Q: What is the target, and where does the binder sit?

A: It is a Sphingomonadales histidine kinase, possibly just one domain. The binder, a nanobody, sits mainly against a helix. Every structure and binding effect here is a computer prediction, not a measurement.

Q: The target sequence is MIPSRPILVYEQDRSVLASLKFALTLEGYCVLDGTSAQADPRRAACLIIEQRYGSGDGLGHLKQLRASGCSAPAVLLATNPTRAIRDRADAAGITLVEKPLLTDDLTRALRSVVRQQEAA

The starting nanobody is QVKLQESGGGLVQPGGSLRLSCASSVPLDDNIIMGWYRQAPGKQRELVAGINGERNTKYADSVKGRFTISRDDAKNTVFLQMNSLTTEDTAVYYCNAYELGPDYSLQYWGQGTQVTVSS

Folding the sequences together gives this model.
Amino acid sequence: MIPSRPILVYEQDRSVLASLKFALTLEGYCVLDGTSAQADPRRAACLIIEQRYGSGDGLGHLKQLRASGCSAPAVLLATNPTRAIRDRADAAGITLVEKPLLTDDLTRALRSVVRQQEAA
Amino acid sequence: QVKLQESGGGLVQPGGSLRLSCASSVPLDDNIIMGWYRQAPGKQRELVAGINGERNTKYADSVKGRFTISRDDAKNTVFLQMNSLTTEDTAVYYCNAYELGPDYSLQYWGQGTQVTVSS
């Protein structure tokens, strides 16, 4: 039983995934690996997607999730994002957070995104 | 079933040190995140420090450089070394464990130990 809607993380590097789960769990979020059998993107509070997820296109993965009915807000994690990646994220209306996560940028992005979802 | 028992709290003067311990009945393996939280009267509970199985650590800004979290998995114990204490550190300190499963996380709390920093 998950008492709140989970944050789903799409990250193939197991060490990075563990670090993300660590940091977000300590902030009080329920965090699941997006590939988990019980992870339902349609019920997620937010998606966190690494820019190179899957076949190397995290925004492409988000597009696939949207096509399958997922409307959850999303945050893109990127290292040294190109202008093209920034433009694509902006056009998709999603927040881009740069790695390495040396500040509270991800937490601030999640609070903004999750608060906006709950304002309904 | 799961028991977390804190110890080491007490009264200390400003500038002093305390070491908190938390004994866990849950085996501390790689999927367990241990943490210390605190709650001062009239305030919300806040994160103090956390540590995972790989020994990555996270600290609240207010304690960084003064507090050190560590864990001894063979003894199922987590520690919080608190140095340079101030009156602002006065609170009940809670040990916390997160057990991360494939589809969920389970959270366990200790009963808390009082730390009072006073002249």
């Amino acid at each position: 039983m998950i008492p709140s809607r989970p944050i789903l993380v799409y990250e193939q590097d197991r060490s990075v995934l563990a670090s993300l789960k660590f940091a977000l769990t300590l902030e009080g979020y329920c965090v699941l690996d997006g590939t988990s059998a019980q992870a339902d993107p349609r019920r997620a509070a937010c998606l966190i997607i690494e820019q190179r997820y899957g076949s190397g296109d995290g925004l492409g993965h988000l597009k696939q999730l949207r096509a399958s009915g997922c409307s959850a807000p999303a945050v893109l994690l990127a290292t040294n994002p190109t202008r093209a990646i920034r433009d694509r994220a902006d056009a998709a209306g999603i927040t881009l957070v740069e790695k390495p996560l040396l500040t509270d940028d991800l937490t601030r992005a999640l609070r903004s995104v999750v608060r906006q979802q709950e304002a309904a | 079933q799961v028991k977390l028992q804190e110890s080491g709290g007490g009264l200390v003067q400003p500038g002093g040190s305390l070491r908190l311990s938390c004994a866990s009945s849950v085996p501390l393996d790689d999927n367990i995140i241990m943490g210390w939280y605190r709650q001062a009267p009239g305030k919300q509970r806040e994160l103090v420090a956390g540590i995972n199985g790989e020994r990555n650590t996270k600290y609240a800004d207010s304690v960084k450089g003064r507090f050190t979290i560590s864990r001894d998995d063979a003894k199922n114990t987590v520690f919080l070394q608190m140095n340079s204490l101030t009156t602002e550190d006065t609170a009940v300190y809670y040990c916390n464990a997160y057990e991360l499963g494939p589809d969920y996380s389970l959270q366990y709390w200790g009963q808390g130990t009082q730390v009072t920093v006073s002249s």

Numbering each chain sequentially, without an antibody scheme, what touches what?

A: The helix presents F22, T25 and L26, a largely hydrophobic patch. Binder I33 covers all three, while CDR2 gathers around target F22. From the framework, L47 rests on target L26 and Y37 hydrogen-bonds to its backbone. This design is our first reference for comparison.

Q: Binder I33 spans that patch, and K58 lies against target F22 and L26. What would you expect I33G+K58N to do to binding?

A: Probably weaken it greatly. No reliable pose emerges. Both mutations remove nonpolar surface, which may leave the patch poorly covered.

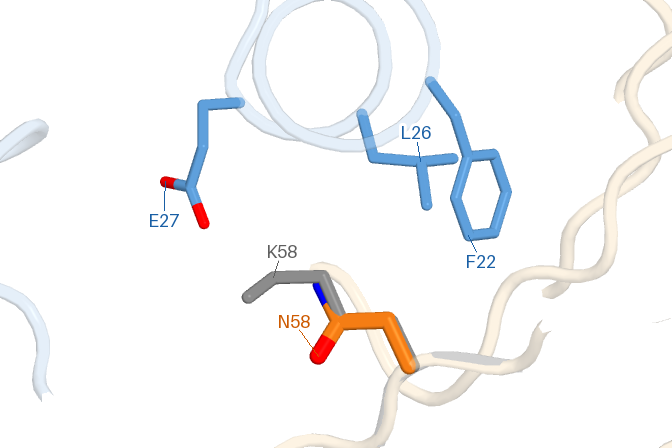
K58N overlaid on the reference pose near target F22, L26 and E27, with old side chains gray, new ones orange and target residues blue. Each close-up shows one of several predicted models, with close polar atoms joined by dashes; the discussion ignores those that don't recur across predictions.

Q: Binder E54 and T57 graze target S15 and F22 respectively; L100 meets target K21, and D103 target Q38. Is binding preserved, improved or reduced after E54T+T57V+L100Y+D103S?

A: Reduced, in the prediction. The placement is uncertain, so contacts cannot explain the loss.

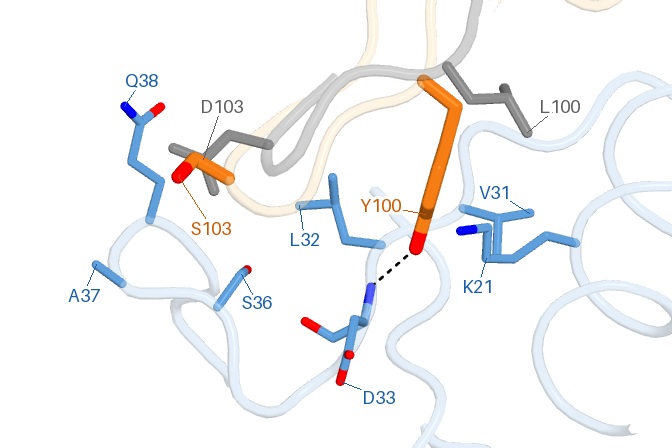
D103S and L100Y near target K21, L32 and Q38.

Q: In CDR3, Y98 rests on target T25, and S105 has no steady partner. Does Y98F+S105V favour binding or disfavour it?

A: It is predicted to favour it, and becomes the reference. F98 touches target T25 and L26, and V105 reaches target C30. Both mutations shed a hydroxyl, which plausibly suits these nonpolar contacts, though their contributions cannot be separated.

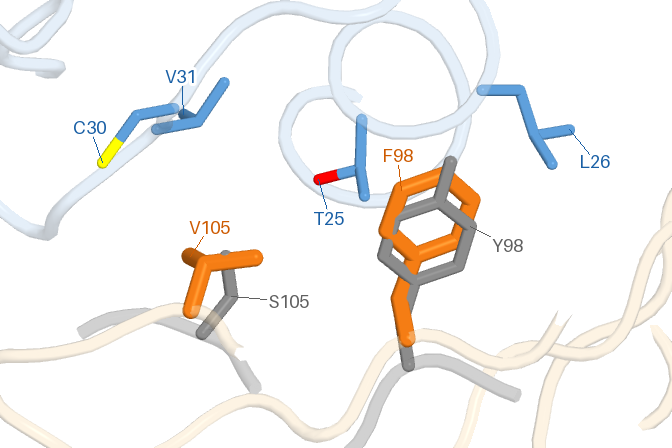
Y98F and S105V beside target T25, L26 and C30.

Q: Besides F98 on the helix, the binder has light contacts from G50 to target F22 and L26, L100 to K21 and T25, and P102 to L32 and S36. What should G50K+F98M+L100I+P102V do?

A: Probably weaken binding sharply, leaving no dependable pose. A lysine may not fit where glycine lay so close to the helix, but it is only one suspect.

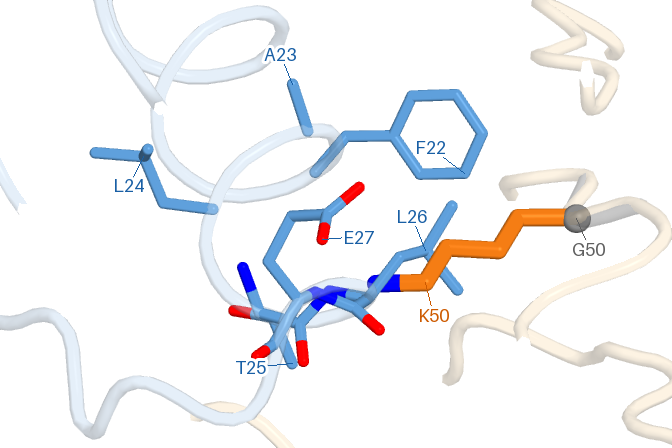
G50K overlaid on the reference pose near target F22 and L26.

Q: Binder I33 and F98 share the helix, while D103 meets target Q38 and V105 target C30. Is binding preserved after I33Y+F98Y+D103L+V105I?

A: It is predicted to fall steeply, with no convincing placement. Tyrosine at 98 was compatible with the starting pose, so crowding by Y33 seems a likelier cause.

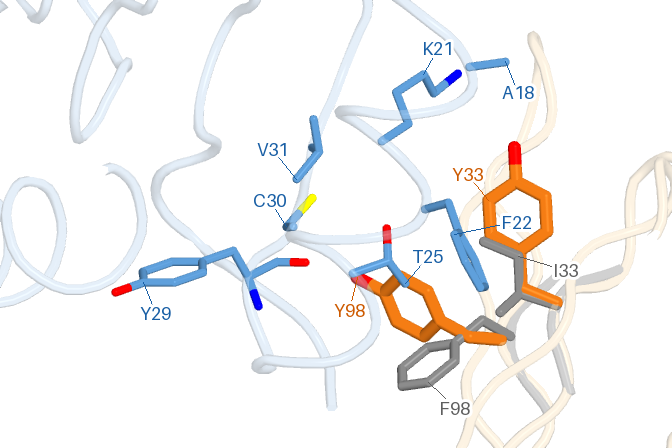
I33Y and F98Y overlaid on the reference pose near target F22 and T25.

Q: Binder G50, I51 and T57 all skim target F22, and D103 touches target Q38. Does G50R+I51F+T57N+D103K favour binding?

A: The model strongly disfavours it and settles on no pose. Added bulk in CDR2 or the charge reversal in CDR3 could be responsible.

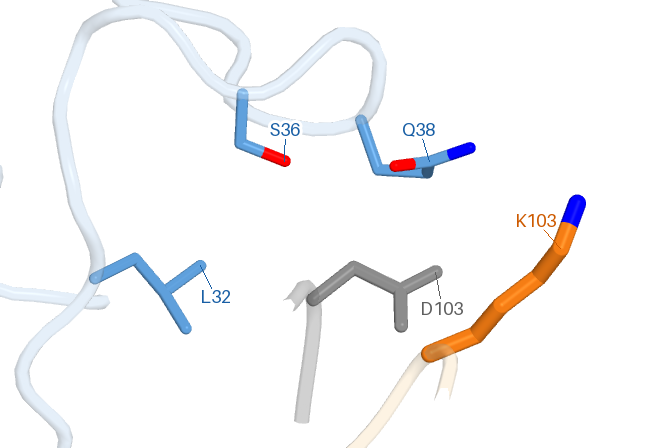
D103K overlaid on the reference pose near target L32, S36 and Q38.

Q: Binder Y104 brushes target L32, while I33 and I51 face the helix and D103 target Q38. What do you expect from I33V+I51W+D103R+Y104W?

A: Probably much weaker binding. Three side chains grow while one on the patch shrinks, but without a trustworthy pose the cause stays open.

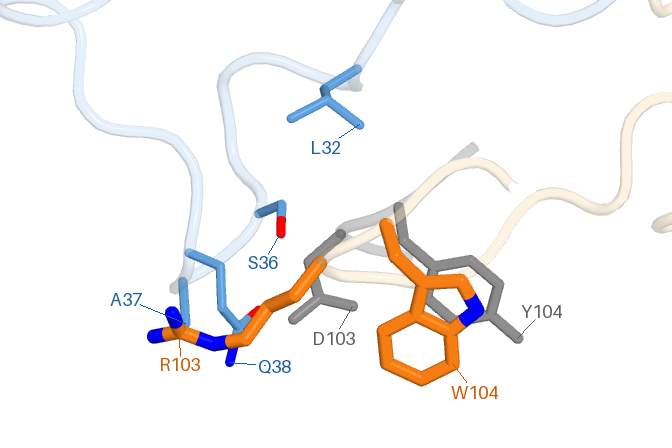
D103R and Y104W overlaid on the reference pose near target L32 and Q38.

Q: Binder I51 grazes target F22, and V105 sits on target C30. Is binding improved or reduced by I51F+V105L?

A: Greatly reduced, as modelled, and the placement is unreliable. Position 51 usually points into a nanobody's core, so a ring there might distort CDR2.

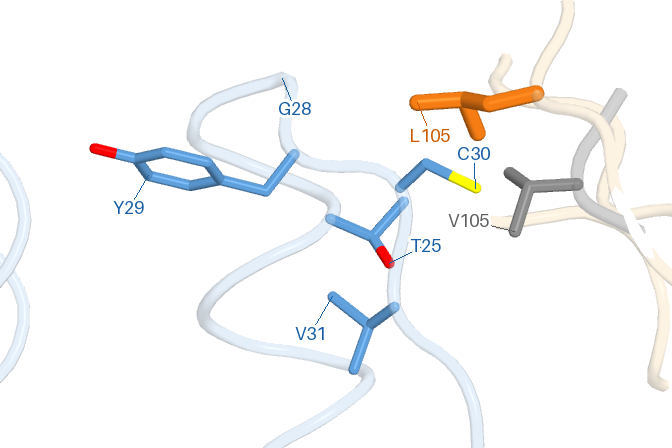
V105L near target G28, Y29 and C30.

Q: Binder N52 lies against target F22, with V105 still on target C30. Does N52Q+V105W favour binding or disfavour it?

A: Favours it, by prediction, and this is the new reference. Q52 stays on target F22, and K58 adds target A23. W105 spreads over target P3, G28, Y29 and C30, and both it and D103 form backbone-to-backbone hydrogen bonds with target M1. The broader contact probably helps, and suggests that size alone was not the trouble with L105.

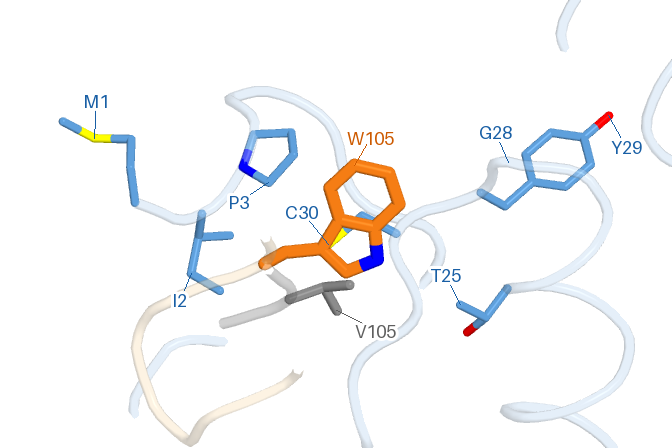
V105W among target M1, P3, G28, Y29 and C30.

Q: Binder G50 just reaches target F22 and L26, and T57 only F22. What would G50E+T57S do?

A: Probably weaken binding severely; no credible pose remains. T57S is conservative, so suspicion falls on forcing a charged side chain against the hydrophobic patch.

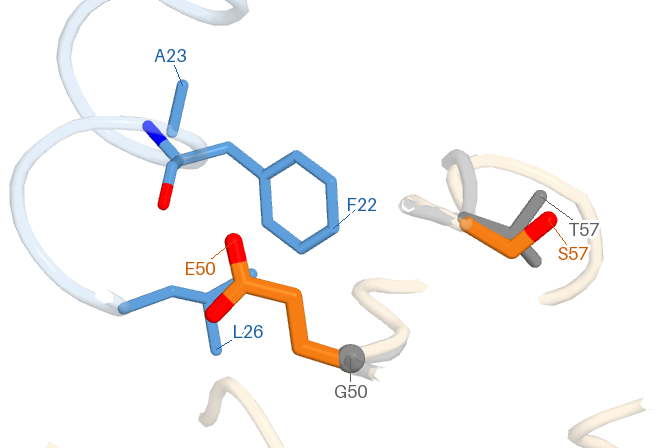
G50E and T57S overlaid on the reference pose near target F22, A23 and L26.

Q: Binder I32 has no steady contact, N56 touches target F22, K58 covers target F22, A23 and L26, and W105 holds its broad footprint. How does binding respond to I32T+N56L+K58L+W105V?

A: It is predicted to improve, so these mutations carry forward. The pose shifts. T32 remains without a partner, both leucines keep their predecessors' contacts, and V105 retains only target C30. Binder D103 trades target M1 and Q38 for a backbone bond with target S4, while P102 takes up Q38. Leucines plausibly suit the greasy helix face better than polar residues, although no mutation is tested alone.

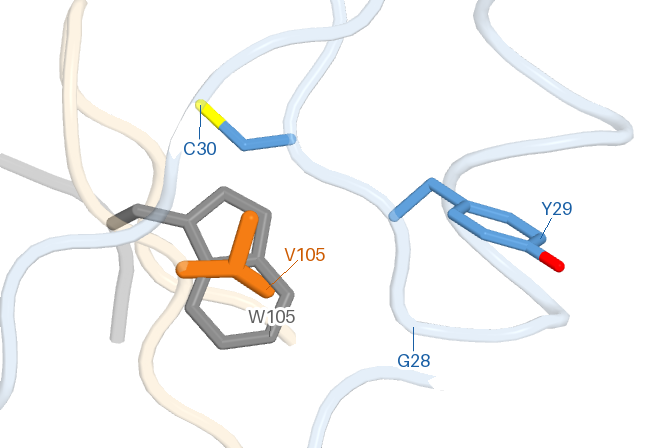
W105V near target G28, Y29 and C30, with the old binder overlaid on the new pose.

Q: Binder Q52 touches target F22, and F98 target T25 and L26. Does Q52F+F98Q favour binding?

A: It is heavily disfavoured in the model. F52 adds target A18, but Q98 and L58 both lose target L26. The binder's contacts with target S4 and C30 also go. The ring at 98 may help seat the whole interface.

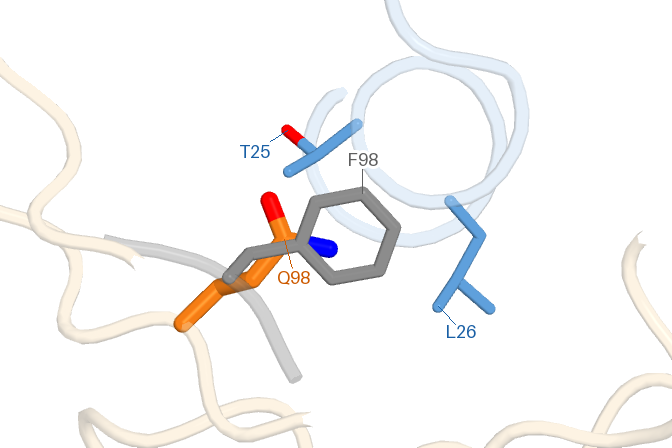
F98Q beside target T25 and L26.

Q: Binder R55 has no steady partner, L58 and F98 flank target L26, and Q107 skims target G28. What would you expect of R55E+L58K+F98Y+Q107K?

A: Probably weaker binding. K58 forms a salt bridge with target E27 but gives up A23. Y98 keeps its contacts, I33 loses target L26, and neither E55 nor K107 finds a partner. An exposed ion pair may not repay the lost hydrophobic packing.

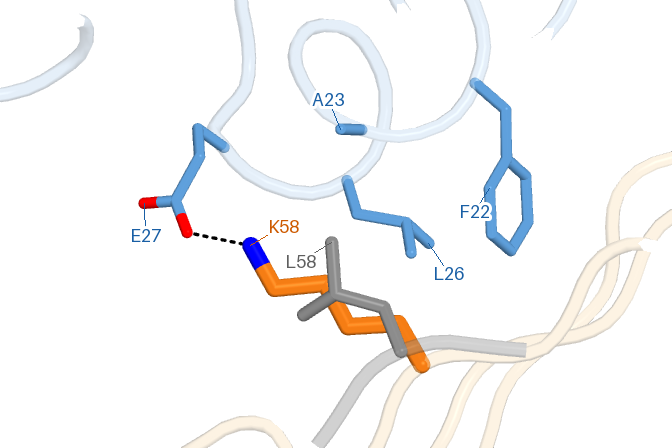
L58K near target F22, A23, L26 and E27.

Q: Binder L56 rests on target F22 and V105 on C30; Q107 grazes target G28, and E99 has no steady contact. Is binding preserved with L56F+E99D+V105P+Q107R?

A: Reduced, the prediction says. F56 adds target A18 and S19, and R107 hydrogen-bonds to the backbone of target T25 and Y29. But the pose shifts, and P105, F98, L100 and P102 all lose contacts. Proline may bend CDR3 unhelpfully.

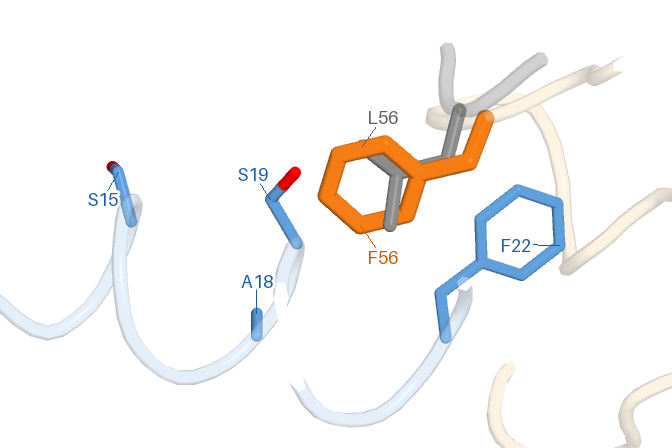
L56F near target A18, S19 and F22.

Q: Binder I33 and F98 sit on the patch, I51 skims it, and Y104 now lies on target M1. Does I33L+I51D+F98K+Y104F favour binding or disfavour it?

A: Disfavours it markedly, as computed. L33 keeps its contacts, but K98 and L58 lose target L26, and F104 leaves target M1. Charges at 98 and at the probably buried 51 are plausible causes.

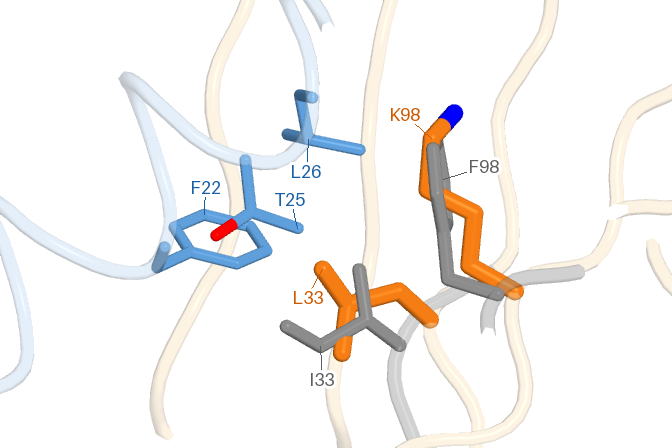
I33L and F98K beside target F22, T25 and L26.

Q: With binder L56 on target F22 and Y104 on target M1, what should L56V+Y104E do?

A: Probably weaken binding a great deal. V56 still touches target F22, but E104 only brushes target M1, S4 and C30, and L100 loses target T25. Glutamate is likely a poor substitute for a ring against methionine.

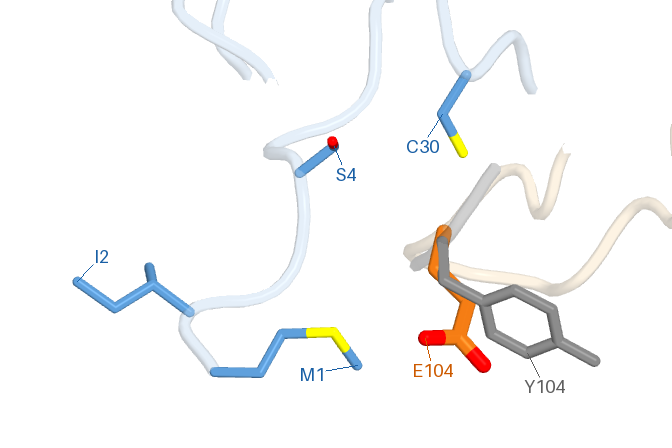
Y104E near target M1, S4 and C30.

Q: Binder I51 grazes target F22, L58 and F98 cover the helix, and D103 bonds to target S4. Is binding improved or reduced following I51Y+L58S+F98T+D103N?

A: Substantially reduced, in the model. The pose moves, and N103 meets target Q38 instead. S58 keeps only target F22, and T98 only T25. These small polar residues seem unable to cover target L26.

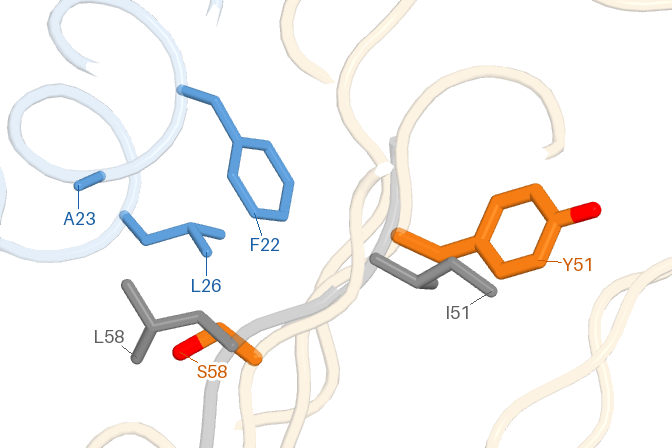
L58S and I51Y near target F22, A23 and L26.

Q: Binder G50 lightly touches target F22 and L26, and F98 lies on T25 and L26. Does G50Y+F98R favour binding?

A: It is predicted to disfavour it strongly, with no secure pose. Bulk at 50 and charge at 98 could each disrupt the patch.

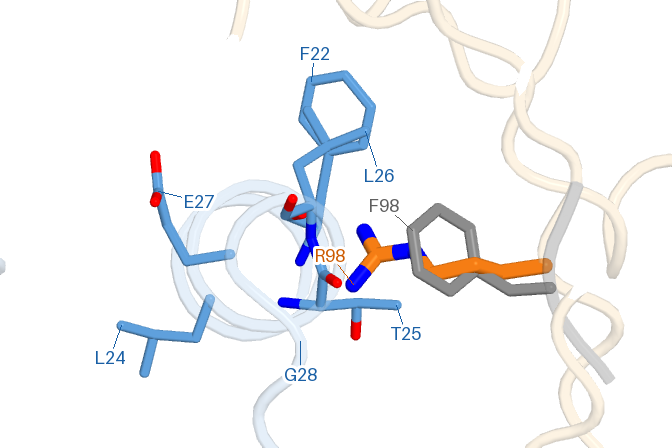
F98R overlaid on the reference pose near target T25, L26 and E27.

Q: Which design comes out best?

A: The one carrying I32T+N52Q+N56L+K58L+Y98F+S105V. Its predicted binding is far better than the start's, with moderate confidence in the interface.

Its sequence is QVKLQESGGGLVQPGGSLRLSCASSVPLDDNTIMGWYRQAPGKQRELVAGIQGERLTLYADSVKGRFTISRDDAKNTVFLQMNSLTTEDTAVYYCNAFELGPDYVLQYWGQGTQVTVSS

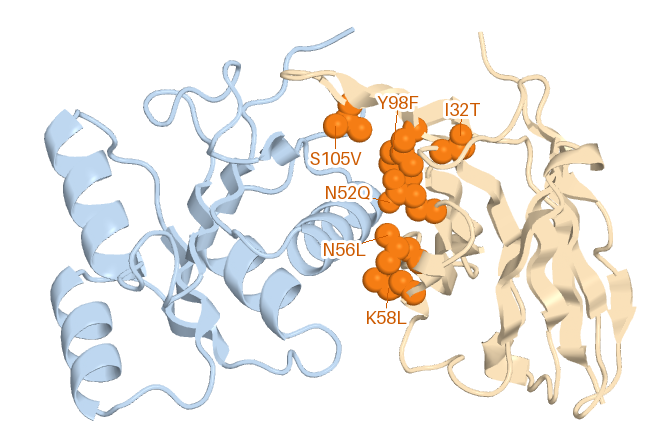
The final complex, with the target pale blue, the binder pale orange and side chains that differ from the start as orange spheres.

Q: So what does this target want from a binder?

A: The predictions favour hydrophobic cover for target F22, T25 and L26: binder I33, leucines at 47, 56, 58 and 100, and phenylalanine at 98. Binder Q52 also lies on target F22, and Y37 bonds to the backbone of target L26.

Around the edge, binder V105 meets target C30, though tryptophan also fits there. Binder Y104 and L106 rest on target M1, P102 touches target Q38, D103 bonds to the backbone of target S4, and framework D61 hydrogen-bonds to target T103.

The predictions argue against replacing binder G50 or I51, losing the ring at 98, or buying peripheral polar contacts at the expense of packing on target L26. Since mutations always come in groups here, these are patterns rather than isolated effects.